Biochemist: Which surface does the binder cover on this TetR family transcriptional regulator?

The target sequence is: MSQREDLLAGAKKCLVEKGYGKTTARDIAAVSGAHLASIGYHFGSKDKLMNTAVIEATSDWGDIFGNALQASRAERPSQRLRALFETLFASVPEHHDLMVAGVQAFGQAQFDEDIAAPLLEGLREARREMAALLLDLSPEEVDDATAAGLGSILYNLVTGYVLQYLVEPDGLPSPDQAVEGLHRLVQPGPA

The starting minibinder, 64 residues long, is: MSEEQRELLDLAKRKFDKIVRKYREAREEGGPEGNAKAFEYKLRIAYHIVINVPIAVALAAAAS

Folding the sequences together gives this model.
């Protein structure tokens, strides 16, 4: 394993244990078993190393999701919806500082086109992917009406629960409670 | 967009493309194990776009 890889692994560990803002270059060097000068040599700065570590950590965090899910039993839409909530609610508390950064991007979009443009593109893609996930389709099979309806609802449920978590960390429902809530919403009733 | 912004966003894209390849491999494997892996990767694809993209964009903007 290269010294660059050791630094990156150490930064990921510091990110999880201390968070972005409280991590110093000395912390990373100590955890990595590296000299402070190695950070400048391989990454140019502590901030560039930490930013790289965040992107890798967010990309890696999903590797653990599936081990806890009964994915083979997610053949019906209701089961896939439960798996969506189970994964979300398990993941959000583990990545608190990253959720804050993500939510802040939406506010910054009002002031920065370099943020607004990729967020808009991501939103459009996310609607398709969320609908595709629930319906067990490829994104290309999702028509515009389904993306705008089902995909949009699922996107908003995910982002809404992130916002709820940030305000009331202990207030997330269980996956079963969330599914039951939706059943109550759409169940035929007296009016 | 600064060079640092491009580098961070390119890294995020490469990580996403790897997940998509893993999904395709799981679909080609098939059977109960392949289908379970494919669902896991499809879930990761969806969350990458909804959650990870805003994070990457925020970091890229801070780097500029």
């Amino acid at each position: 394993m290269s010294q660059r890889e050791d630094l990156l692994a150490g930064a990921k560990k510091c990110l999880v244990e201390k968070g972005y803002g409280k991590t110093t270059a000395r912390d990373i060097a100590a955890v990595s078993g590296a000299h402070l000068a190695s950070i400048g040599y391989h990454f140019g700065s502590k901030d560039k190393l930490m930013n790289t570590a965040v992107i890798e950590a967010t990309s890696d965090w999903g590797d653990i999701f599936g081990n806890a899910l009964q994915a083979s039993r997610a053949e019906r839409p209701s089961q896939r919806l439960r798996a969506l909530f189970e994964t979300l609610f398990a993941s959000v508390p583990e990545h608190h500082d990253l959720m804050v950064a993500g939510v802040q991007a939406f506010g910054q979009a009002q002031f920065d086109e370099d943020i607004a443009a990729p967020l808009l593109e991501g939103l459009r893609e996310a609607r398709r992917e969320m609908a595709a996930l629930l319906l067990d389709l490829s994104p290309e099979e999702v028509d515009d009406a389904t993306a705008a309806g089902l995909g949009s609802i699922l996107y908003n449920l995910v982002t809404g629960y992130v916002l709820q978590y940030l305000v009331e960390p202990d207030g997330l429902p269980s996956p079963d409670q969330a599914v039951e809530g939706l059943h109550r919403l759409v169940q035929p009733g007296p009016a | 967009m600064s060079e640092e912004q491009r580098e961070l966003l390119d890294l995020a894209k490469r990580k996403f493309d790897k997940i998509v390849r893993k999904y395709r491999e799981a679909r080609e494997e098939g059977g109960p194990e392949g289908n379970a892996k494919a669902f896991e990767y499809k879930l990761r694809i969806a969350y990458h776009i909804v959650i990870n993209v805003p994070i990457a964009v925020a970091l890229a903007a801070a780097a500029s």

Structural biologist: It is a surface built mostly from helices, with both hydrophobic and charged side chains. All the structures and binding effects we discuss are computed, and none is measured. The starting design, our first reference, has no reliable predicted pose.

Biochemist: What does F16Y do in the binder's first helix?

Structural biologist: It is predicted to be helpful and becomes the reference. The complex now has a credible pose, in which Tyr16 hydrogen-bonds to the target's Glu125. Phenylalanine lacks the hydroxyl for that bond, which may explain the gain.

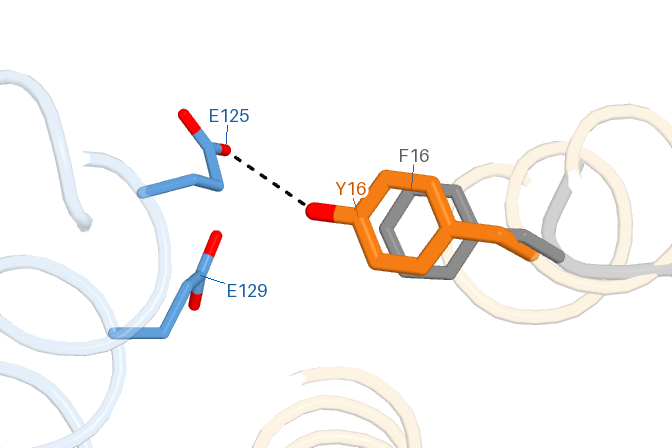
F16Y is shown near target Glu125 and Glu129, with the old side chain gray, the new one orange and target residues blue. Here and below, any dashes link polar atoms that lie close in one sampled model; the text counts only contacts that most of the models share.

Biochemist: And R44H, in the second helix?

Structural biologist: That mutant is predicted to bind worse, so Arg44 stays. Arginine lies against the target's Gly62, whereas with histidine the binder cannot be placed reliably. The ring may fit that spot poorly, but there is no dependable structure to check.

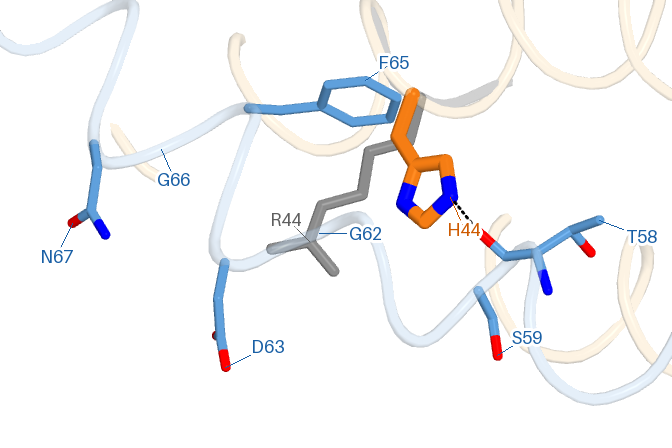
R44H is shown with target residues including Gly62 and Asp63.

Biochemist: How does F39I fare, earlier in that helix?

Structural biologist: It is strongly disfavored by the calculation. Phe39 nestles against the target's Ala74, Arg80, Ala83 and Leu133, and the mutant has no trustworthy pose. A smaller, branched side chain probably cannot span that patch as the ring does.

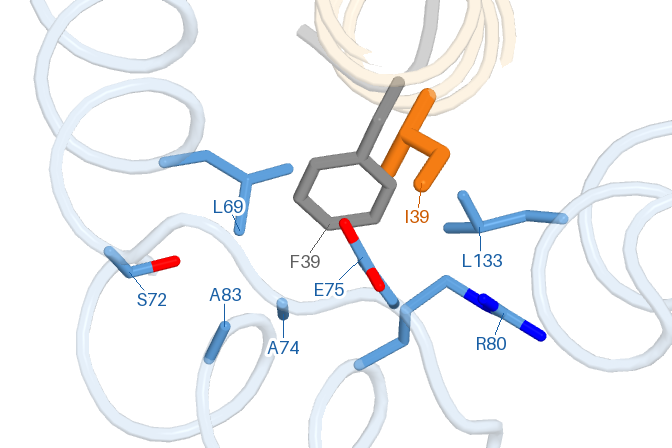
F39I is shown among target residues including Ala74, Arg80, Ala83 and Leu133.

Biochemist: What about Y47F, also in the second helix?

Structural biologist: It is predicted to be very harmful. Tyr47 contacts the target's Trp61, Thr87, Leu88 and Ser91, and hydrogen-bonds to that serine. Removing just the hydroxyl leaves the pose uncertain, suggesting that this site suits a ring with a polar tip.

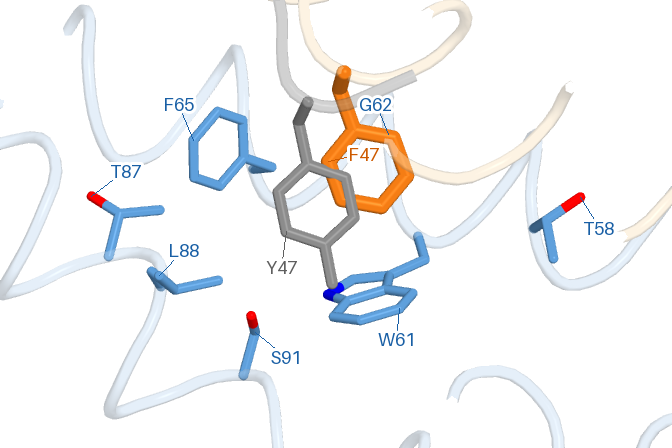
Y47F is shown with target residues including Trp61, Thr87, Leu88 and Ser91.

Biochemist: And V57F, toward that helix's end?

Structural biologist: The mutant is predicted to bind far worse. Val57 fits against the target's Ile115, Pro118 and Leu119, while phenylalanine gives no convincing placement. The ring may simply be too large for this hydrophobic patch.

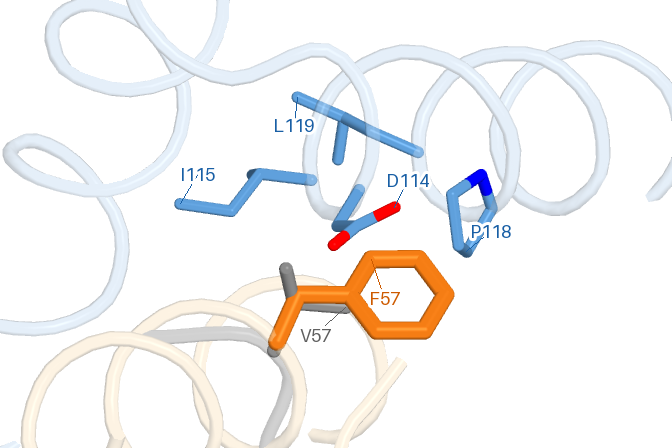
V57F is shown beside target Asp114, Ile115, Pro118 and Leu119.

Biochemist: Back in the first helix, what does K15N do?

Structural biologist: It is predicted to be neutral. Lys15 rests against the target's Glu56 and Ser59. Asparagine keeps the serine contact and hydrogen-bonds to the backbone of target Ile55, perhaps an even trade. The reference still carries only F16Y.

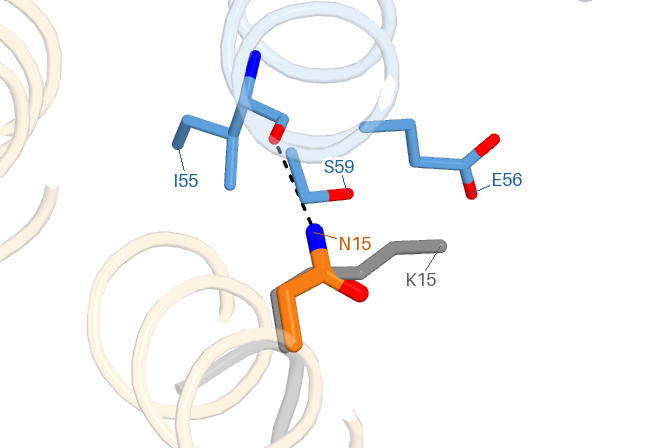
K15N is shown with target Ile55, Glu56 and Ser59.

Biochemist: What happens with A46I, in the second helix?

Structural biologist: The calculation favors it, and it joins the reference. Ala46 hardly reaches the target's Met130 and Leu133, while isoleucine presses against both and Glu129, plausibly filling spare hydrophobic space. Nearby, binder Lys42 gains a salt bridge to target Glu129 and loses a hydrogen bond to the backbone of target Leu137.

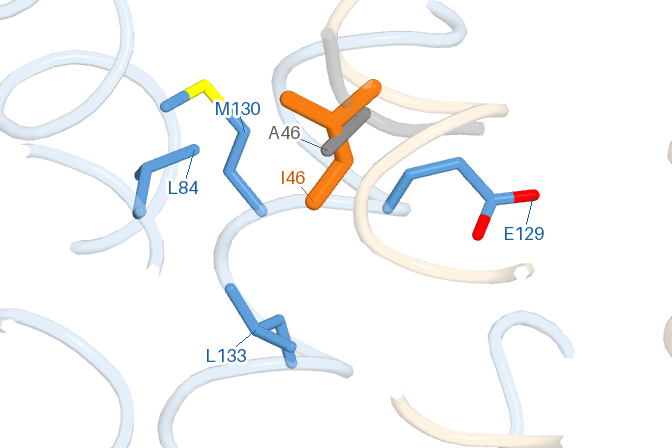
A46I is shown with target Leu84, Glu129, Met130 and Leu133.

Biochemist: How does the double mutant R44G/Y47A compare?

Structural biologist: It is predicted to be deleterious and is set aside. Gly44 only grazes the target's Gly62, and Ala47 gives up tyrosine's contacts with target Leu88 and Ser91, including the hydrogen bond. Glycine may also weaken the helix, but the two changes cannot be separated here.

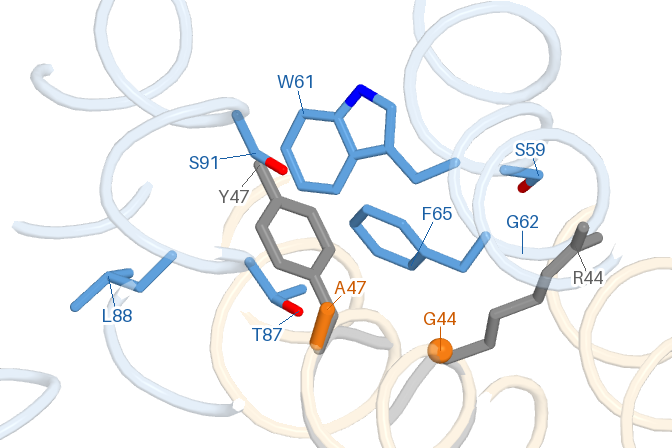
R44G/Y47A is shown with target residues including Trp61, Gly62, Leu88 and Ser91.

Biochemist: And N52V, further along the same helix?

Structural biologist: It is predicted to bind better and is carried forward. Both side chains touch the target's Thr58, whose methyl group may suit valine better. Binder Tyr47 also exchanges its hydrogen bond to target Ser91 for one to the Thr58 backbone, and binder Ile46 reaches target Leu84, so the benefit could be partly indirect.

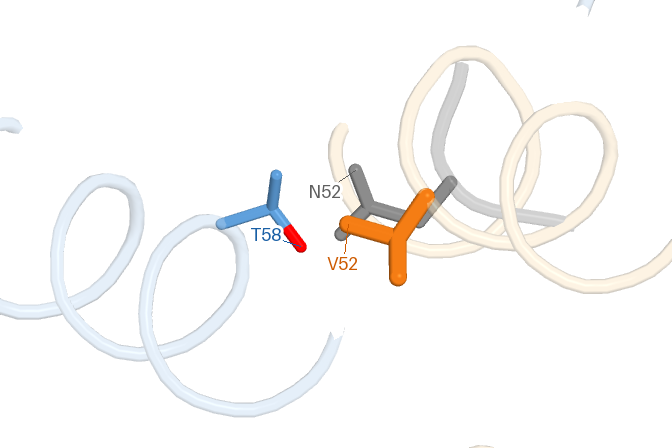
N52V is shown beside target Thr58.

Biochemist: With F16Y/A46I/N52V as the reference, what does A56M do?

Structural biologist: It is disfavored by the calculation. Ala56, in the second helix, scarcely meets the target's Ile55, and methionine makes fuller contact. However, binder Tyr47 loses its bond to the target backbone, and binder Val57 loses target Leu119. The extra bulk may disturb the fit elsewhere.

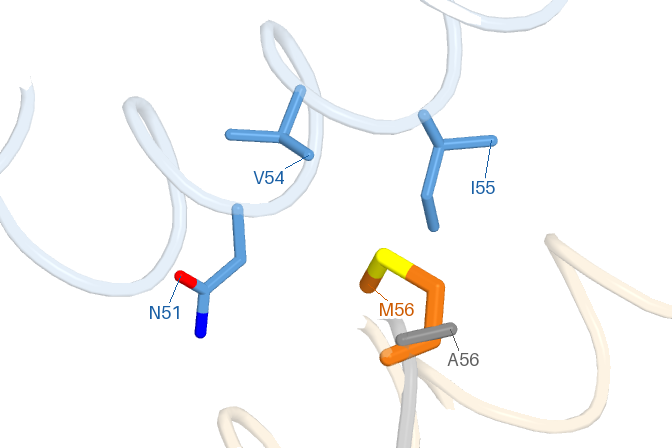
A56M is shown with target Asn51, Val54 and Ile55.

Biochemist: What is the prediction for I46G?

Structural biologist: It is predicted to be highly deleterious. Ile46 contacts the target's Leu84, Glu129, Met130 and Leu133, whereas glycine merely brushes Met130. The salt bridge from binder Lys42 also goes. Together with the alanine result, this suggests that the site needs hydrophobic bulk.

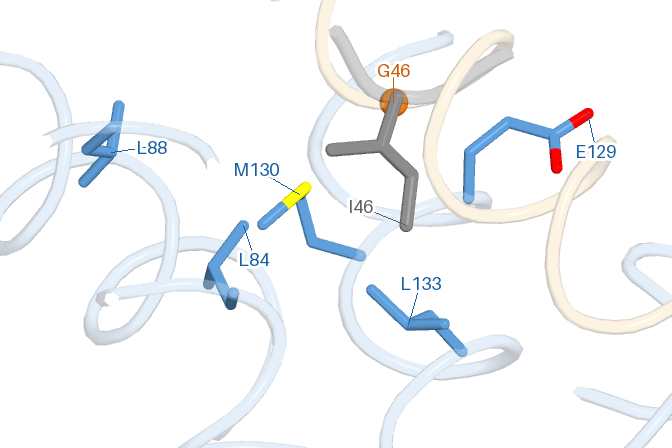
I46G is shown with target Leu84, Leu88, Glu129, Met130 and Leu133.

Biochemist: How about Y47L/V52F?

Structural biologist: That pair is predicted to bind much worse. Tyr47 has broad packing here, plus hydrogen bonds to the target's His95 and Thr58 backbone, while leucine contacts only target Thr87. Phe52 extends beyond target Thr58 to Val54 and Trp61. Losing tyrosine is a likely cost, although phenylalanine could contribute too.

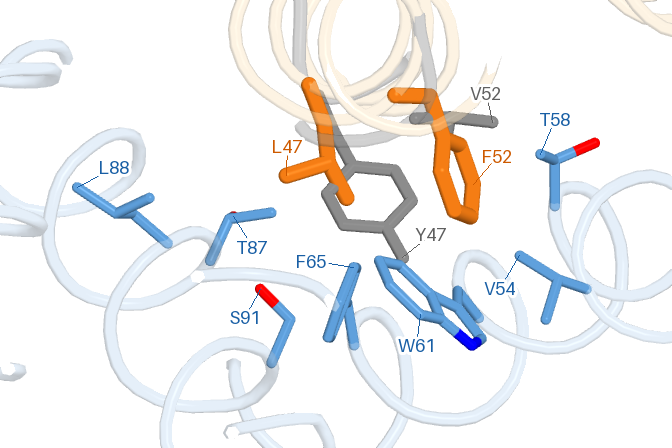
Y47L/V52F is shown with target residues including Val54, Thr58, Trp61 and Thr87.

Biochemist: And Y16S/I46M, with a change in each helix?

Structural biologist: The combination is predicted to be harmful, so the reference stands. Ser16 has no stable contact to replace tyrosine's bond to target Glu125, though binder Lys13 now pairs with that glutamate. Met46 keeps isoleucine's hydrophobic partners but trades target Glu129 for Leu88, and binder Lys42 loses its salt bridge. Either change could be responsible.

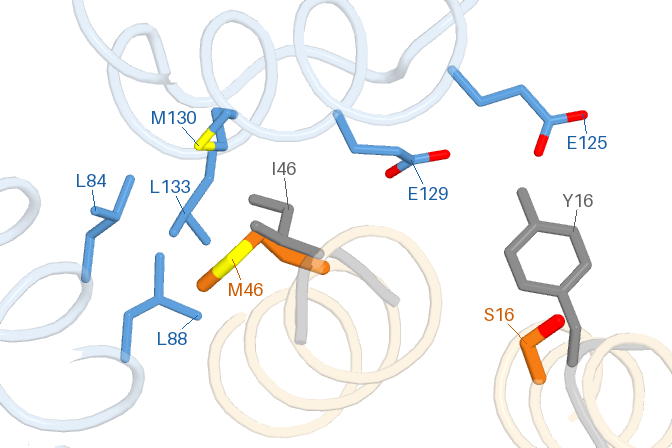
Y16S/I46M is shown with target residues including Leu88, Glu125, Glu129 and Met130.

Biochemist: What does E40G do in the second helix?

Structural biologist: It is predicted to be harmless, with no gain, and is not kept. Glu40 only skims the target's loop residues Gly66 and Asn67, and glycine is similarly marginal at Gly66 and Gln70. There seems to be little interaction to lose.

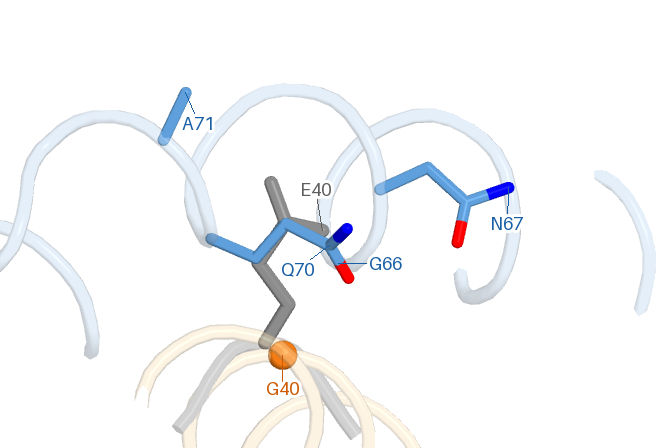
E40G is shown near target Gly66, Asn67, Gln70 and Ala71.

Biochemist: And L59P, near the binder's C terminus?

Structural biologist: The calculation strongly disfavors it. Leu59 sits against the target's Tyr20, Asn51 and Val54, while proline contacts target Gln108 instead. Proline lacks the backbone NH needed for helical hydrogen bonding, so it probably distorts the second helix as well as giving up leucine's packing.

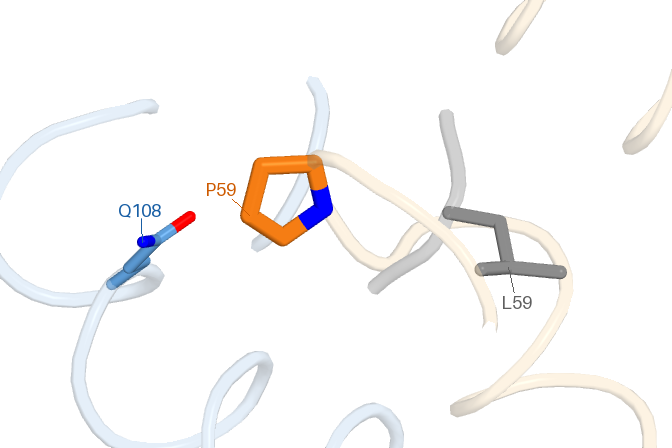
L59P is shown near target Gln108, with the old binder laid onto the new pose.

Biochemist: How does A12Y/R44N compare with the reference?

Structural biologist: It is predicted to be beneficial, and both changes are kept. In the first helix, Tyr12 lies against the target's Ile55, which alanine hardly reaches. Asn44 retains contact with target Gly62 but lacks arginine's salt bridge to Asp63. Binder Val50 and Pro54 gain contacts, while some others are lost. Tyrosine's added packing may help, but neither change is tested alone, so the credit belongs to the pair.

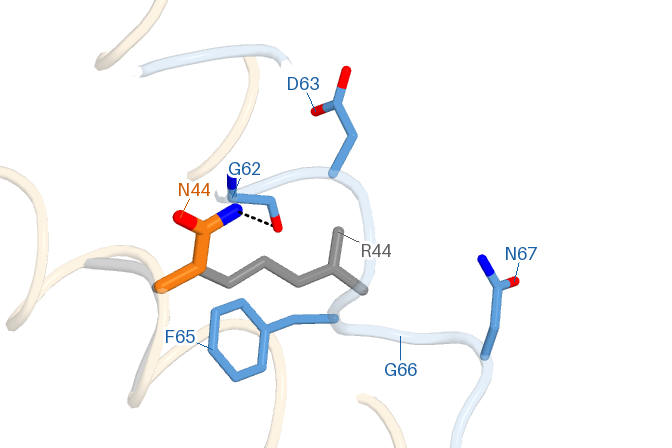
R44N is shown with target residues including Gly62 and Asp63.

Biochemist: What about E40A?

Structural biologist: It is predicted to be neutral, so Glu40 stays. In this reference, glutamate touches the target's Gly66 and Ala71, while alanine touches Leu69 instead. As with glycine, the result suggests that little depends on this side chain.

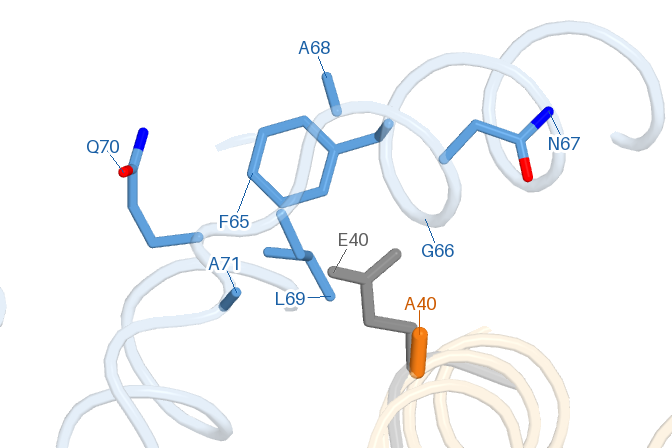
E40A is shown with target residues including Gly66, Leu69 and Ala71.

Biochemist: Which design ranks highest overall?

Structural biologist: The mutant A12Y/F16Y/R44N/A46I/N52V does. It is predicted to bind far better than the start, with a confidently modelled interface.

Its sequence is: MSEEQRELLDLYKRKYDKIVRKYREAREEGGPEGNAKAFEYKLNIIYHIVIVVPIAVALAAAAS

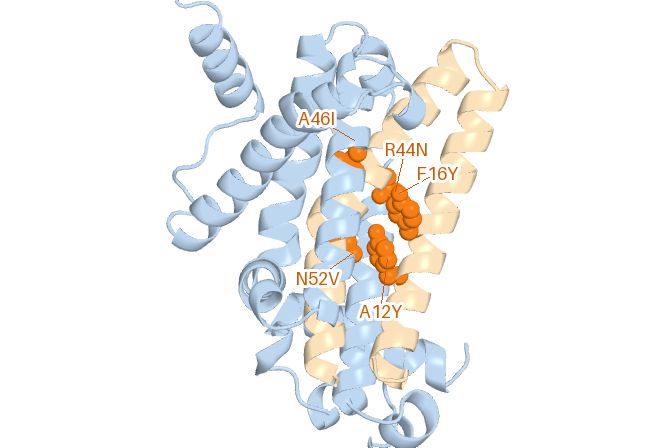
The whole final complex is shown with the target pale blue, the binder pale orange and side chains that differ from the start as orange spheres.

Biochemist: So what does this target want from a binder?

Structural biologist: The predictions favor a largely hydrophobic second helix with side chains sized to each patch. Binder Phe39 provides a broad ring against target Arg80, Ala83 and Leu133. Binder Ile46 supplies bulk by target Leu84 and Met130, and binder Tyr47 combines ring packing with hydrogen bonds to target Thr58 and His95. Further along the binder, compact valines suit positions 52 and 57, and leucine suits 59.

In the first helix, they favor Tyr16, whose hydroxyl can reach target Glu125, and Tyr12 when accompanied by Asn44 in the second. Binder positions 15 and 40 tolerate the changes tried. The predictions argue against trimming positions 39, 46 or 47, adding bulk at 56 or 57, and placing histidine at 44 or proline at 59.